The starting design is a nanobody that sits against a KTSC domain-containing protein from Planctomycetia, with its CDR3 loop paired along one of the target's strands. All structures and binding changes here are computed predictions, not measurements.

Target sequence: MIGDIDHEVSYEPVASSNVHSIGYRVSDHSLFVWFKNDAGAVTHRVIYYDVPSHVYLGLRTAASKGKFLDANVKKAGFKFSYF

Starting nanobody: EVQLQASGGGLVQAGGSLRLSCAASGRTFSRRFMAWFRQAPGKEREFVTAISGSGVPTSYTDSVKGRFTISRDNAKNTVYLEMNSLKPEDTAVYYCATEPPSKRGEVTDPKDYDYWGQGTQVTVSS

Computed backbone of the complex, before any changes:
Amino acid sequence: MIGDIDHEVSYEPVASSNVHSIGYRVSDHSLFVWFKNDAGAVTHRVIYYDVPSHVYLGLRTAASKGKFLDANVKKAGFKFSYF
Amino acid sequence: EVQLQASGGGLVQAGGSLRLSCAASGRTFSRRFMAWFRQAPGKEREFVTAISGSGVPTSYTDSVKGRFTISRDNAKNTVYLEMNSLKPEDTAVYYCATEPPSKRGEVTDPKDYDYWGQGTQVTVSS
């Protein structure tokens, strides 16, 4: 839907202690991440703006999604908002 | 240095529509987040929505979702807020704002915006 920030985004679930699912919209370089608690429930959803495709591909293939995200997305300082 | 001019406010009946404009001067407009905030009498300034330099909107504050639409025209250095189905609760001064390019982090905090327009009054009568 046009009103949803994550329209046309396909999410993939990931094996991680704190990341539930990731998605990426190539057309505008938006990275979407659903975070979860220890029970596996989604706690919050974040969009990161202007994230290069190679960062997303690195996240998809990382052995630890959480550590990759922290080092290469969070600490890189991409603008973000909750949705 | 960036200067911002918000315009398009006015008095409108409930259910009506307005389009706000925010014209920007200065360099790097196409790389800046542009945001709309509003401040009702006696309330703190509230984030409404923002848009990335490439034209990706953020979420909208819940009270306007489905009714307001942000857009930008980088050729005209202008950001717009289309406001439909207006309610008396939308009555406020609407401010546009932008950040320096070096700012990082969450885009909803007014403290992260260094450049502000004068604001334009929107009044919605019942």

Numbering is sequential along each chain rather than by an antibody scheme. The binder's Gly105 and Val107 form backbone hydrogen bonds with target Phe80, while its Glu99 makes a salt bridge to target Lys79. In CDR1, Phe33 rests on target Tyr49 and Lys79. In CDR2, Ser54 hydrogen bonds to target Asp50, and Val56 lies against target Asp28 and Tyr49.

## Mutant 1: positions 52 and 106

The mutant with serine 52 to arginine and glutamate 106 to leucine is predicted to be a stronger binder than the starting design. Ser52, in CDR2, only grazes target Tyr49. Arginine lies against that ring, forms salt bridges with target Asp28 and Asp50, and hydrogen bonds to target Ser30 and the Asp28 backbone. Its charge seems to suit this acidic patch, even with target Arg25 nearby.

In CDR3, Leu106 meets target Phe80 and Tyr82 as glutamate did, but offers those rings a nonpolar surface. Binder Thr58 and Val107 also gain contact with target Tyr49, while Val56 loses it. Either edit could account for the gain, and both carry forward.

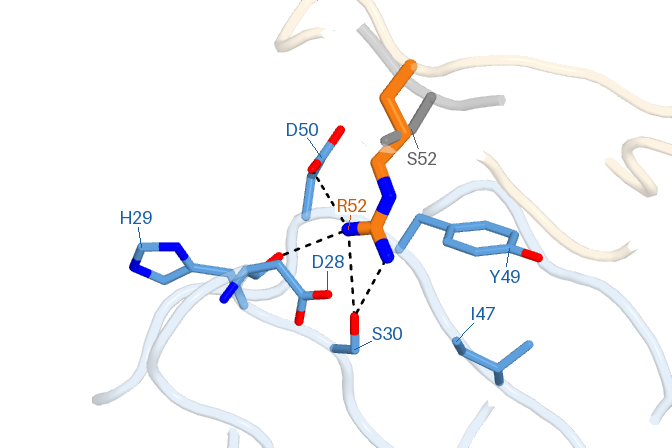
Serine 52 to arginine, with the old side chain gray, the new one orange, and target residues including Asp28, Ser30, Tyr49 and Asp50 blue. Here and below, any dashes link polar atoms that lie close in one sampled model; a bond that most other predictions lack is treated as absent in the text.

## Mutant 2: positions 99 and 104

When glutamate 99 to glutamine and arginine 104 to phenylalanine are applied, binding is expected to strengthen greatly. Gln99 trades the salt bridge to target Lys79 for a hydrogen bond. Arg104 rested on target Gly77, whereas Phe104 settles among target Tyr48, Lys74 and Phe80, where two rings and a lysine's hydrocarbon stem plausibly suit an aromatic group.

The binder also gains backbone hydrogen bonds from Pro100 to target Lys79 and from Lys103 to target Gly77, although Val56 leaves target Asp28. The credit belongs to the pair, and both edits join the best design so far.

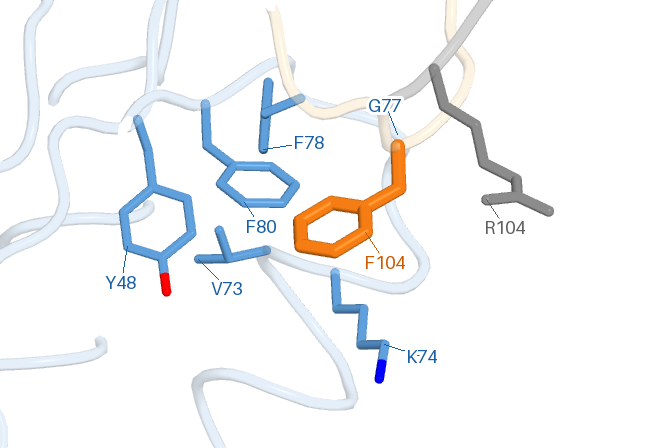
Arginine 104 to phenylalanine, beside target Tyr48, Lys74, Gly77 and Phe80.

## Mutant 3: positions 52 and 99

Relative to the best design so far, arginine 52 to histidine with glutamine 99 to glutamate is predicted to bind much worse. The shorter, mostly neutral histidine touches target Tyr49 and hydrogen bonds to Asp50, but makes neither salt bridge. Glu99 touches target Lys79 without recovering its original salt bridge. The binder shifts, losing the recently gained backbone bonds at Pro100 and Lys103. Neither edit is kept.

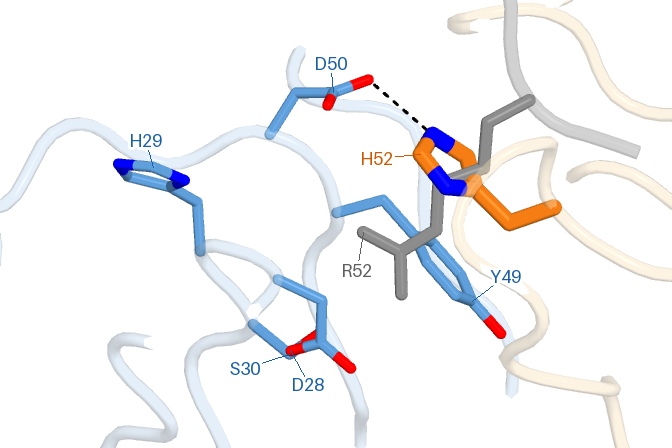
Arginine 52 to histidine, near target Asp28, Tyr49 and Asp50.

## Mutant 4: positions 58 and 106

The mutant with threonine 58 to isoleucine and leucine 106 to histidine is modelled as a much weaker binder, so it is dropped. Ile58 still touches target Tyr49, and His106 keeps target Phe80 and Tyr82 while adding Ser81. A more polar side chain may suit those rings less than leucine, but the contacts alone don't explain the loss.

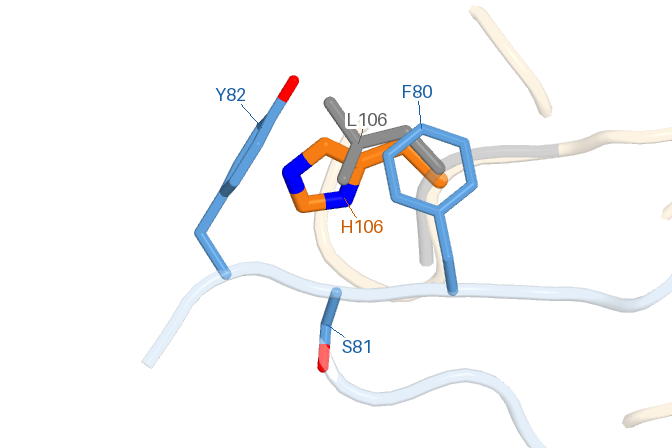
Leucine 106 to histidine, beside target Phe80, Ser81 and Tyr82.

## Mutant 5: positions 59 and 105

With serine 59 to glycine and glycine 105 to isoleucine, predicted binding weakens sharply. Ser59 only brushes target Ile5, but Gly105 bonds to the backbone of target Phe80, where a branched side chain could crowd the pairing. That is an inference, since the mutant has no reliable docked position. Both edits are discarded.

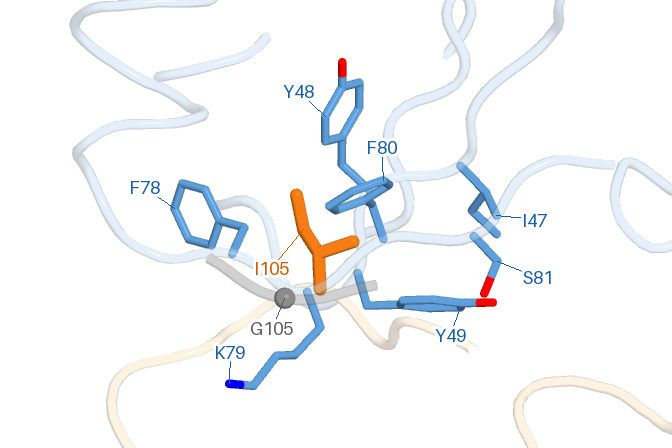
Glycine 105 to isoleucine, overlaid on the earlier pose near target Tyr48, Lys79 and Phe80.

## Mutant 6: positions 104 and 106

Against the best design so far, phenylalanine 104 to leucine with leucine 106 to valine is expected to bind far worse. No dependable complex emerges, and neither edit stays. Both shrink side chains that touch target Phe80, so being hydrophobic may not be enough here without the size and shape to cover the surface.

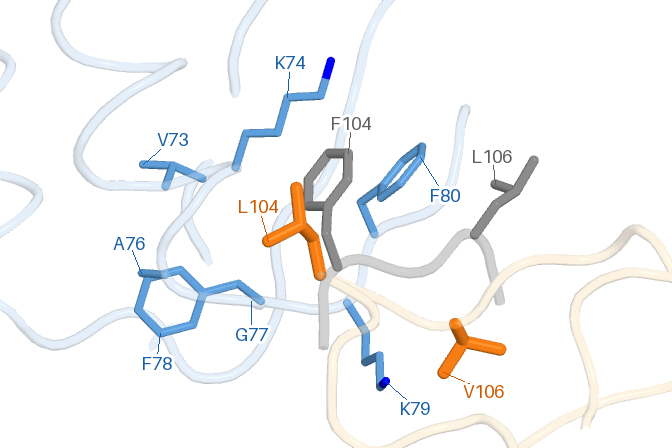
Phenylalanine 104 to leucine and leucine 106 to valine, overlaid on the earlier pose near target Lys74 and Phe80.

## Mutant 7: positions 33 and 100

Phenylalanine 33 to aspartate with proline 100 to alanine gives a far weaker predicted binder, whose placement is uncertain. Aspartate replaces the ring lying on target Tyr49 and Lys79 with a small charged group. Alanine could still make the backbone bond to target Lys79, but may hold CDR3 less firmly than proline. The pair is set aside.

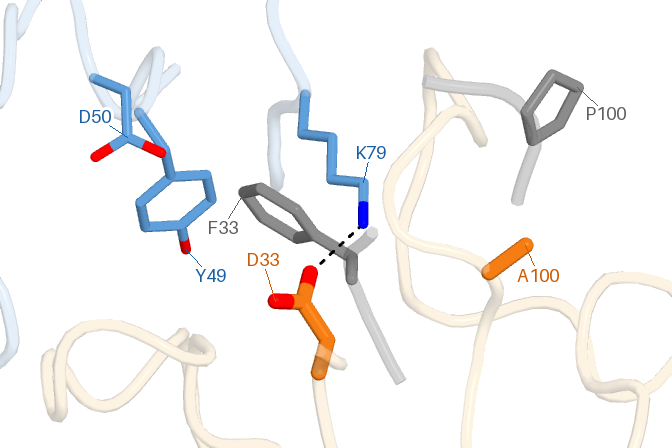
Phenylalanine 33 to aspartate and proline 100 to alanine, with target Tyr49, Asp50 and Lys79.

## Mutant 8: positions 33 and 52

When phenylalanine 33 to tryptophan and arginine 52 to tyrosine are applied, binding is expected to fall steeply, so neither is retained. Tyrosine cannot form arginine's salt bridges with target Asp28 and Asp50, and tryptophan may be too large beside target Tyr49. The modelled complex is too uncertain to confirm either idea.

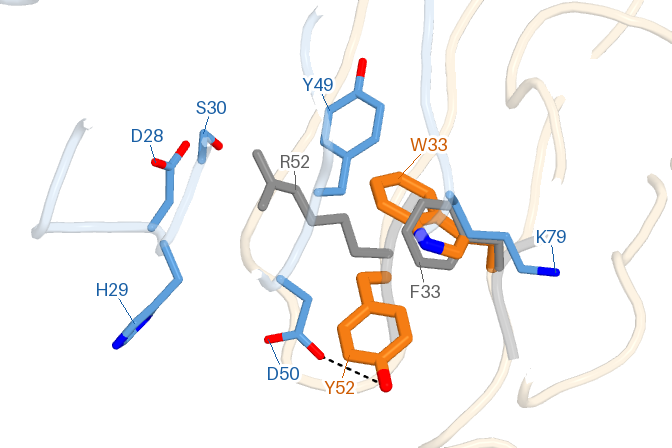
Arginine 52 to tyrosine and phenylalanine 33 to tryptophan, with target Asp28, Tyr49, Asp50 and Lys79.

## Mutant 9: positions 52 and 103

Compared with the best design so far, arginine 52 to glycine with lysine 103 to tyrosine is predicted to bind much worse. It finds no convincing placement and is dropped. Glycine removes the whole side chain that engages the target's acidic patch. Lys103 bonds to target Gly77 and Lys79 through its backbone, which tyrosine could in principle preserve.

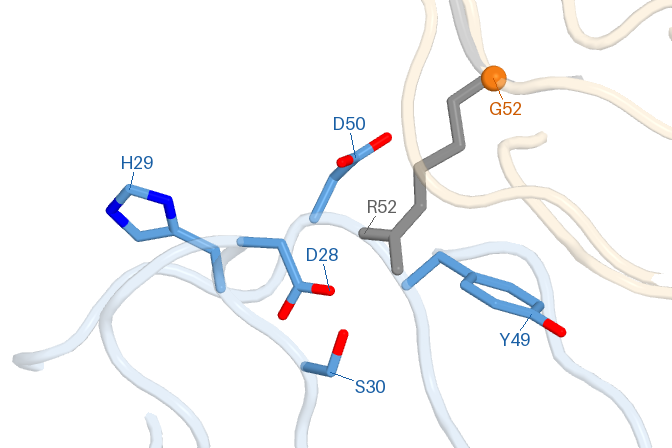
Arginine 52 to glycine, overlaid on the earlier pose near target Asp28, Ser30 and Asp50.

## Mutant 10: positions 59 and 102

The mutant with serine 59 to lysine and serine 102 to threonine is computed to be a much weaker binder. Lys59 gains a hydrogen bond to the backbone of target Tyr82, while Thr102 gives up serine's faint contact with target Ala76 and Gly77. Nearby, binder Lys103 loses its bond to target Gly77, and Phe104 leaves target Tyr48. Disturbing CDR3 may cost more than the new bond returns. Neither edit carries forward.

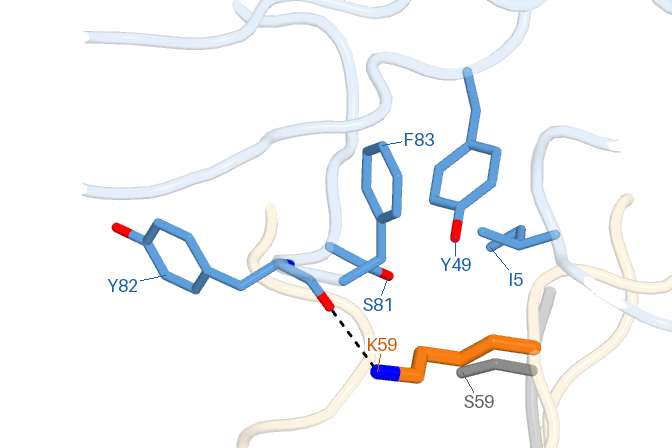
Serine 59 to lysine, near target Ile5 and Tyr82.

## Mutant 11: positions 52 and 102

With arginine 52 to phenylalanine and serine 102 to arginine, modelled binding weakens greatly and the docking becomes unreliable. Phenylalanine offers neither charge nor hydrogen bonds to the target's aspartates, and arginine adds bulk beside target Ala76 and Gly77. Either could be responsible, and both are left behind.

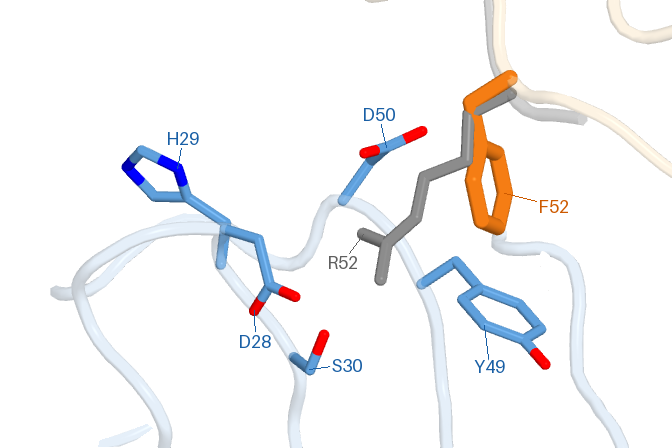
Arginine 52 to phenylalanine, overlaid on the earlier pose near target Asp28, Tyr49 and Asp50.

## Mutant 12: positions 100 and 106

Proline 100 to glycine with leucine 106 to alanine is predicted to bind far worse than the best design so far, which stands. There is no trustworthy complex to inspect. Glycine probably loosens the loop near target Lys79, and alanine would cover little of target Phe80 and Tyr82.

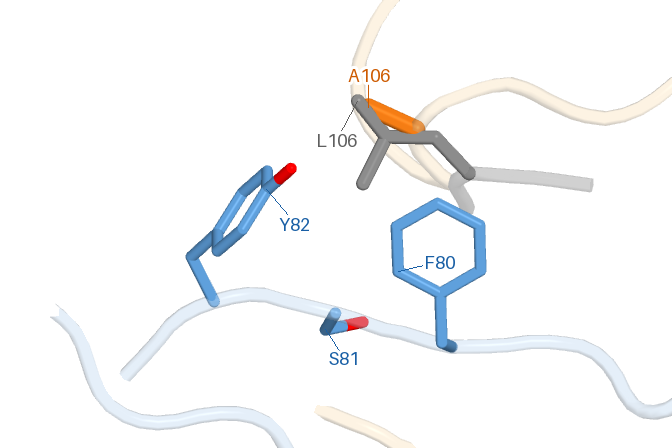
Leucine 106 to alanine, overlaid on the earlier pose beside target Phe80 and Tyr82.

## Mutant 13: positions 105 and 106

Glycine 105 to phenylalanine with leucine 106 to valine makes a much weaker binder in the prediction, with no settled binding position. A ring at 105 could obstruct the backbone pairing with target Phe80, while valine shortens the reach toward target Tyr82. Neither edit is adopted.

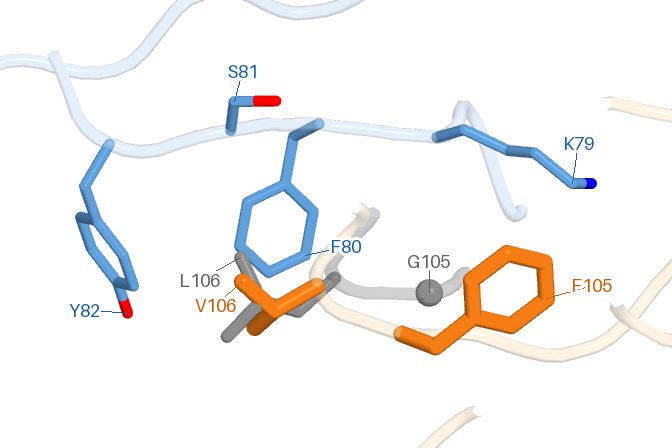
Leucine 106 to valine and glycine 105 to phenylalanine, with target Lys79 through Tyr82.

## Mutant 14: positions 58 and 103

When threonine 58 to leucine and lysine 103 to tyrosine are applied, binding is expected to weaken substantially, so both are dropped. Yet Leu58 still touches target Tyr49, and Tyr103 retains the backbone bonds to target Gly77 and Lys79. The contacts leave this result unexplained.

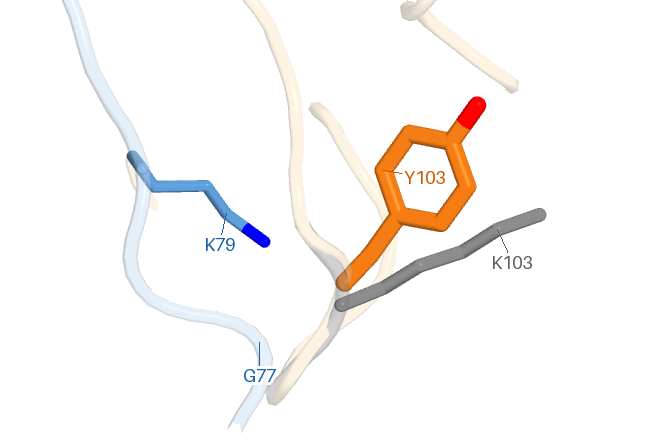
Lysine 103 to tyrosine, beside target Gly77 and Lys79.

## Mutant 15: positions 99 and 102

Relative to the best design so far, glutamine 99 to arginine with serine 102 to tyrosine is computed to bind much worse and is discarded. Arginine would put a positive charge where glutamine hydrogen bonds to target Lys79, inviting repulsion. Tyrosine may crowd the target loop at Ala76 and Gly77. With the placement uncertain, both explanations are tentative.

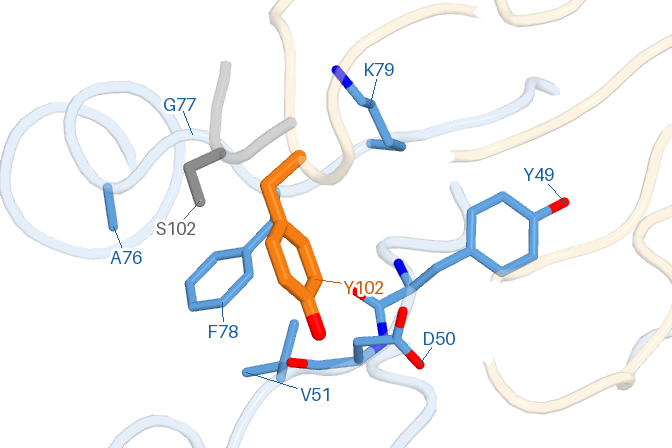
Serine 102 to tyrosine, overlaid on the earlier pose near target Ala76, Gly77 and Lys79.

## Mutant 16: positions 100 and 107

The mutant with proline 100 to glutamate and valine 107 to phenylalanine is a far weaker predicted binder and cannot be placed reliably. Val107 touches target Tyr49 while its backbone pairs with target Phe80, so a large ring might pry the chains apart. Losing proline's rigidity near target Lys79 could also contribute. Neither edit stays.

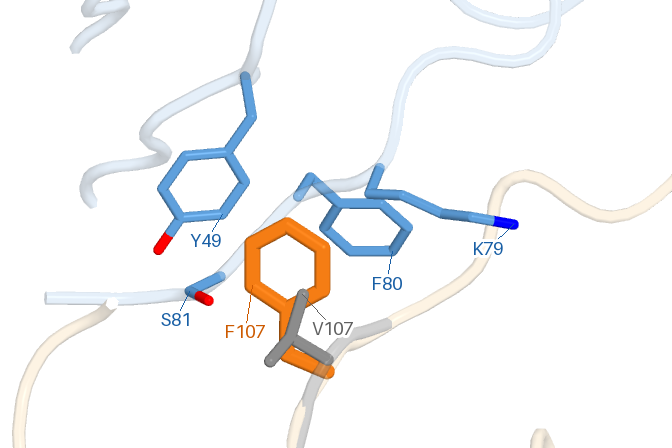
Valine 107 to phenylalanine, overlaid on the earlier pose near target Tyr49 and Phe80.

## Mutant 17: positions 106 and 107

With leucine 106 to phenylalanine and valine 107 to isoleucine, computed binding drops sharply. Both positions keep their contacts and add target Ser81, and Ile107 also reaches target Lys79. Nothing in those contacts explains the loss, a reminder that touching more residues need not mean a better fit. The pair is not kept.

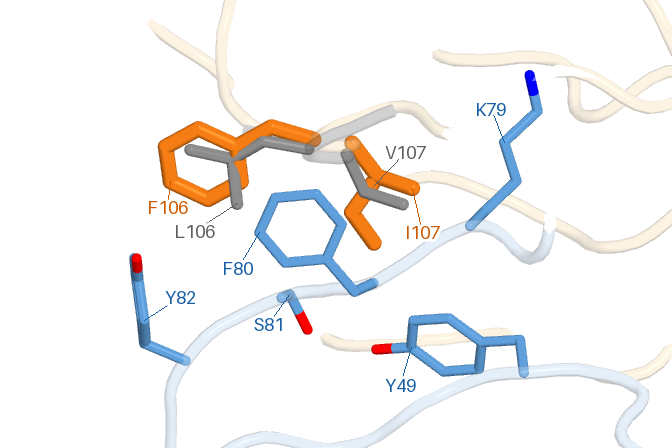
Valine 107 to isoleucine and leucine 106 to phenylalanine, with target Tyr49 and Lys79 through Tyr82.

## Mutant 18: positions 105 and 107

Glycine 105 to asparagine with valine 107 to arginine is expected to bind far worse than the best design so far, which remains unchanged. Both residues that pair with the backbone of target Phe80 become larger and more polar. That may hinder their close approach, though no clear binding geometry emerges.

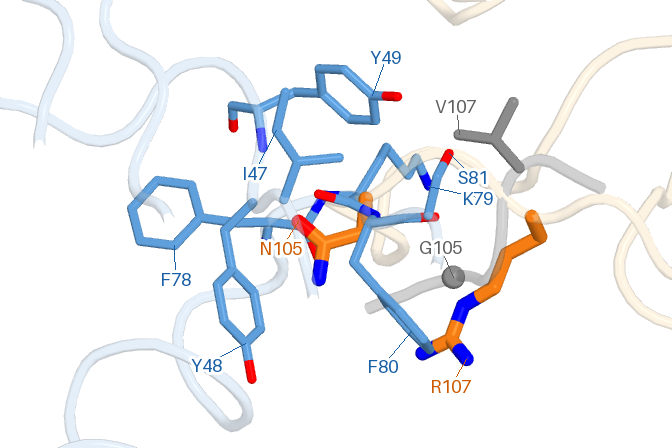
Glycine 105 to asparagine and valine 107 to arginine, overlaid on the earlier pose near target Tyr49, Lys79 and Phe80.

## Mutant 19: positions 33 and 107

Phenylalanine 33 to leucine with valine 107 to leucine is predicted to give a much weaker binder, without a dependable docked position. Both original residues touch target Tyr49. The replacements stay hydrophobic but remove a flat ring and move a branch point, suggesting that shape matters around this tyrosine. Both are dropped.

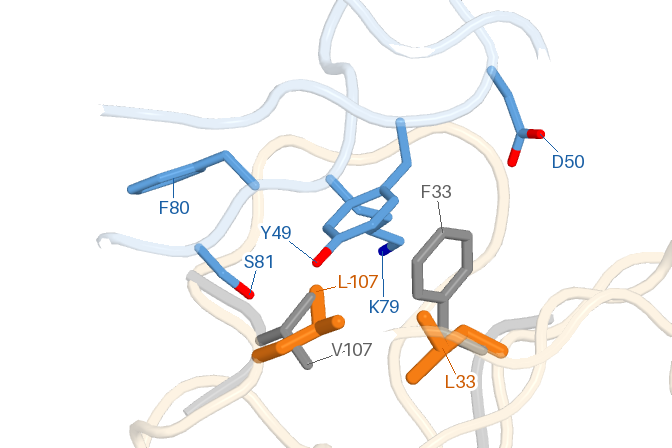
Valine 107 to leucine and phenylalanine 33 to leucine, with target Tyr49, Lys79 and Phe80.

## What this target wants

The best design overall is mutant 2, predicted to bind far better than the start in a confidently modelled complex. It carries serine 52 to arginine, glutamate 99 to glutamine, arginine 104 to phenylalanine and glutamate 106 to leucine.

Final nanobody: EVQLQASGGGLVQAGGSLRLSCAASGRTFSRRFMAWFRQAPGKEREFVTAIRGSGVPTSYTDSVKGRFTISRDNAKNTVYLEMNSLKPEDTAVYYCATQPPSKFGLVTDPKDYDYWGQGTQVTVSS

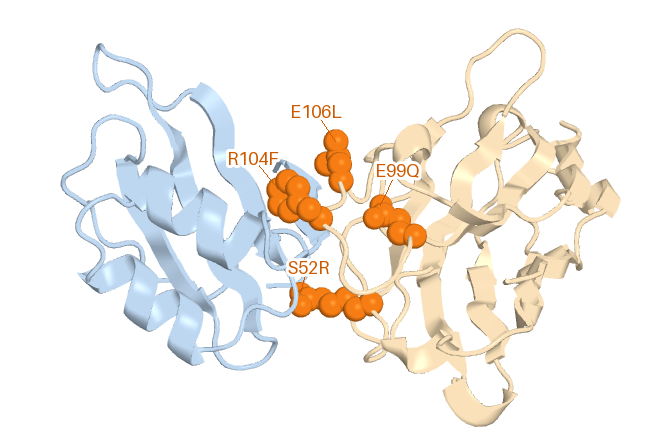
The whole final complex, with the target pale blue, the binder pale orange, and side chains that differ from the start as orange spheres.

Because every mutant changes two residues, preferences at single positions are inferences. The predictions favor arginine at binder position 52, reaching target Asp28, Ser30 and Asp50, and the binder's Phe33, Thr58 and Val107 gathered around target Tyr49. In CDR3, they favor neutral, hydrogen-bonding Gln99 beside target Lys79, aromatic Phe104 against target Tyr48, Lys74 and Phe80, and nonpolar Leu106 over target Phe80 and Tyr82. The backbones of binder Pro100, Lys103, Gly105 and Val107 fasten the loop to target Gly77, Lys79 and Phe80.

The predictions disfavor mutants that remove the binder's charge at 52, add bulk at 102, 105 or 107, or replace Pro100. Even conservative hydrophobic swaps at 33, 104 and 106 appear only in much weaker predicted binders, so this surface seems to want closely fitted side chains on a loop whose backbone pairing stays intact.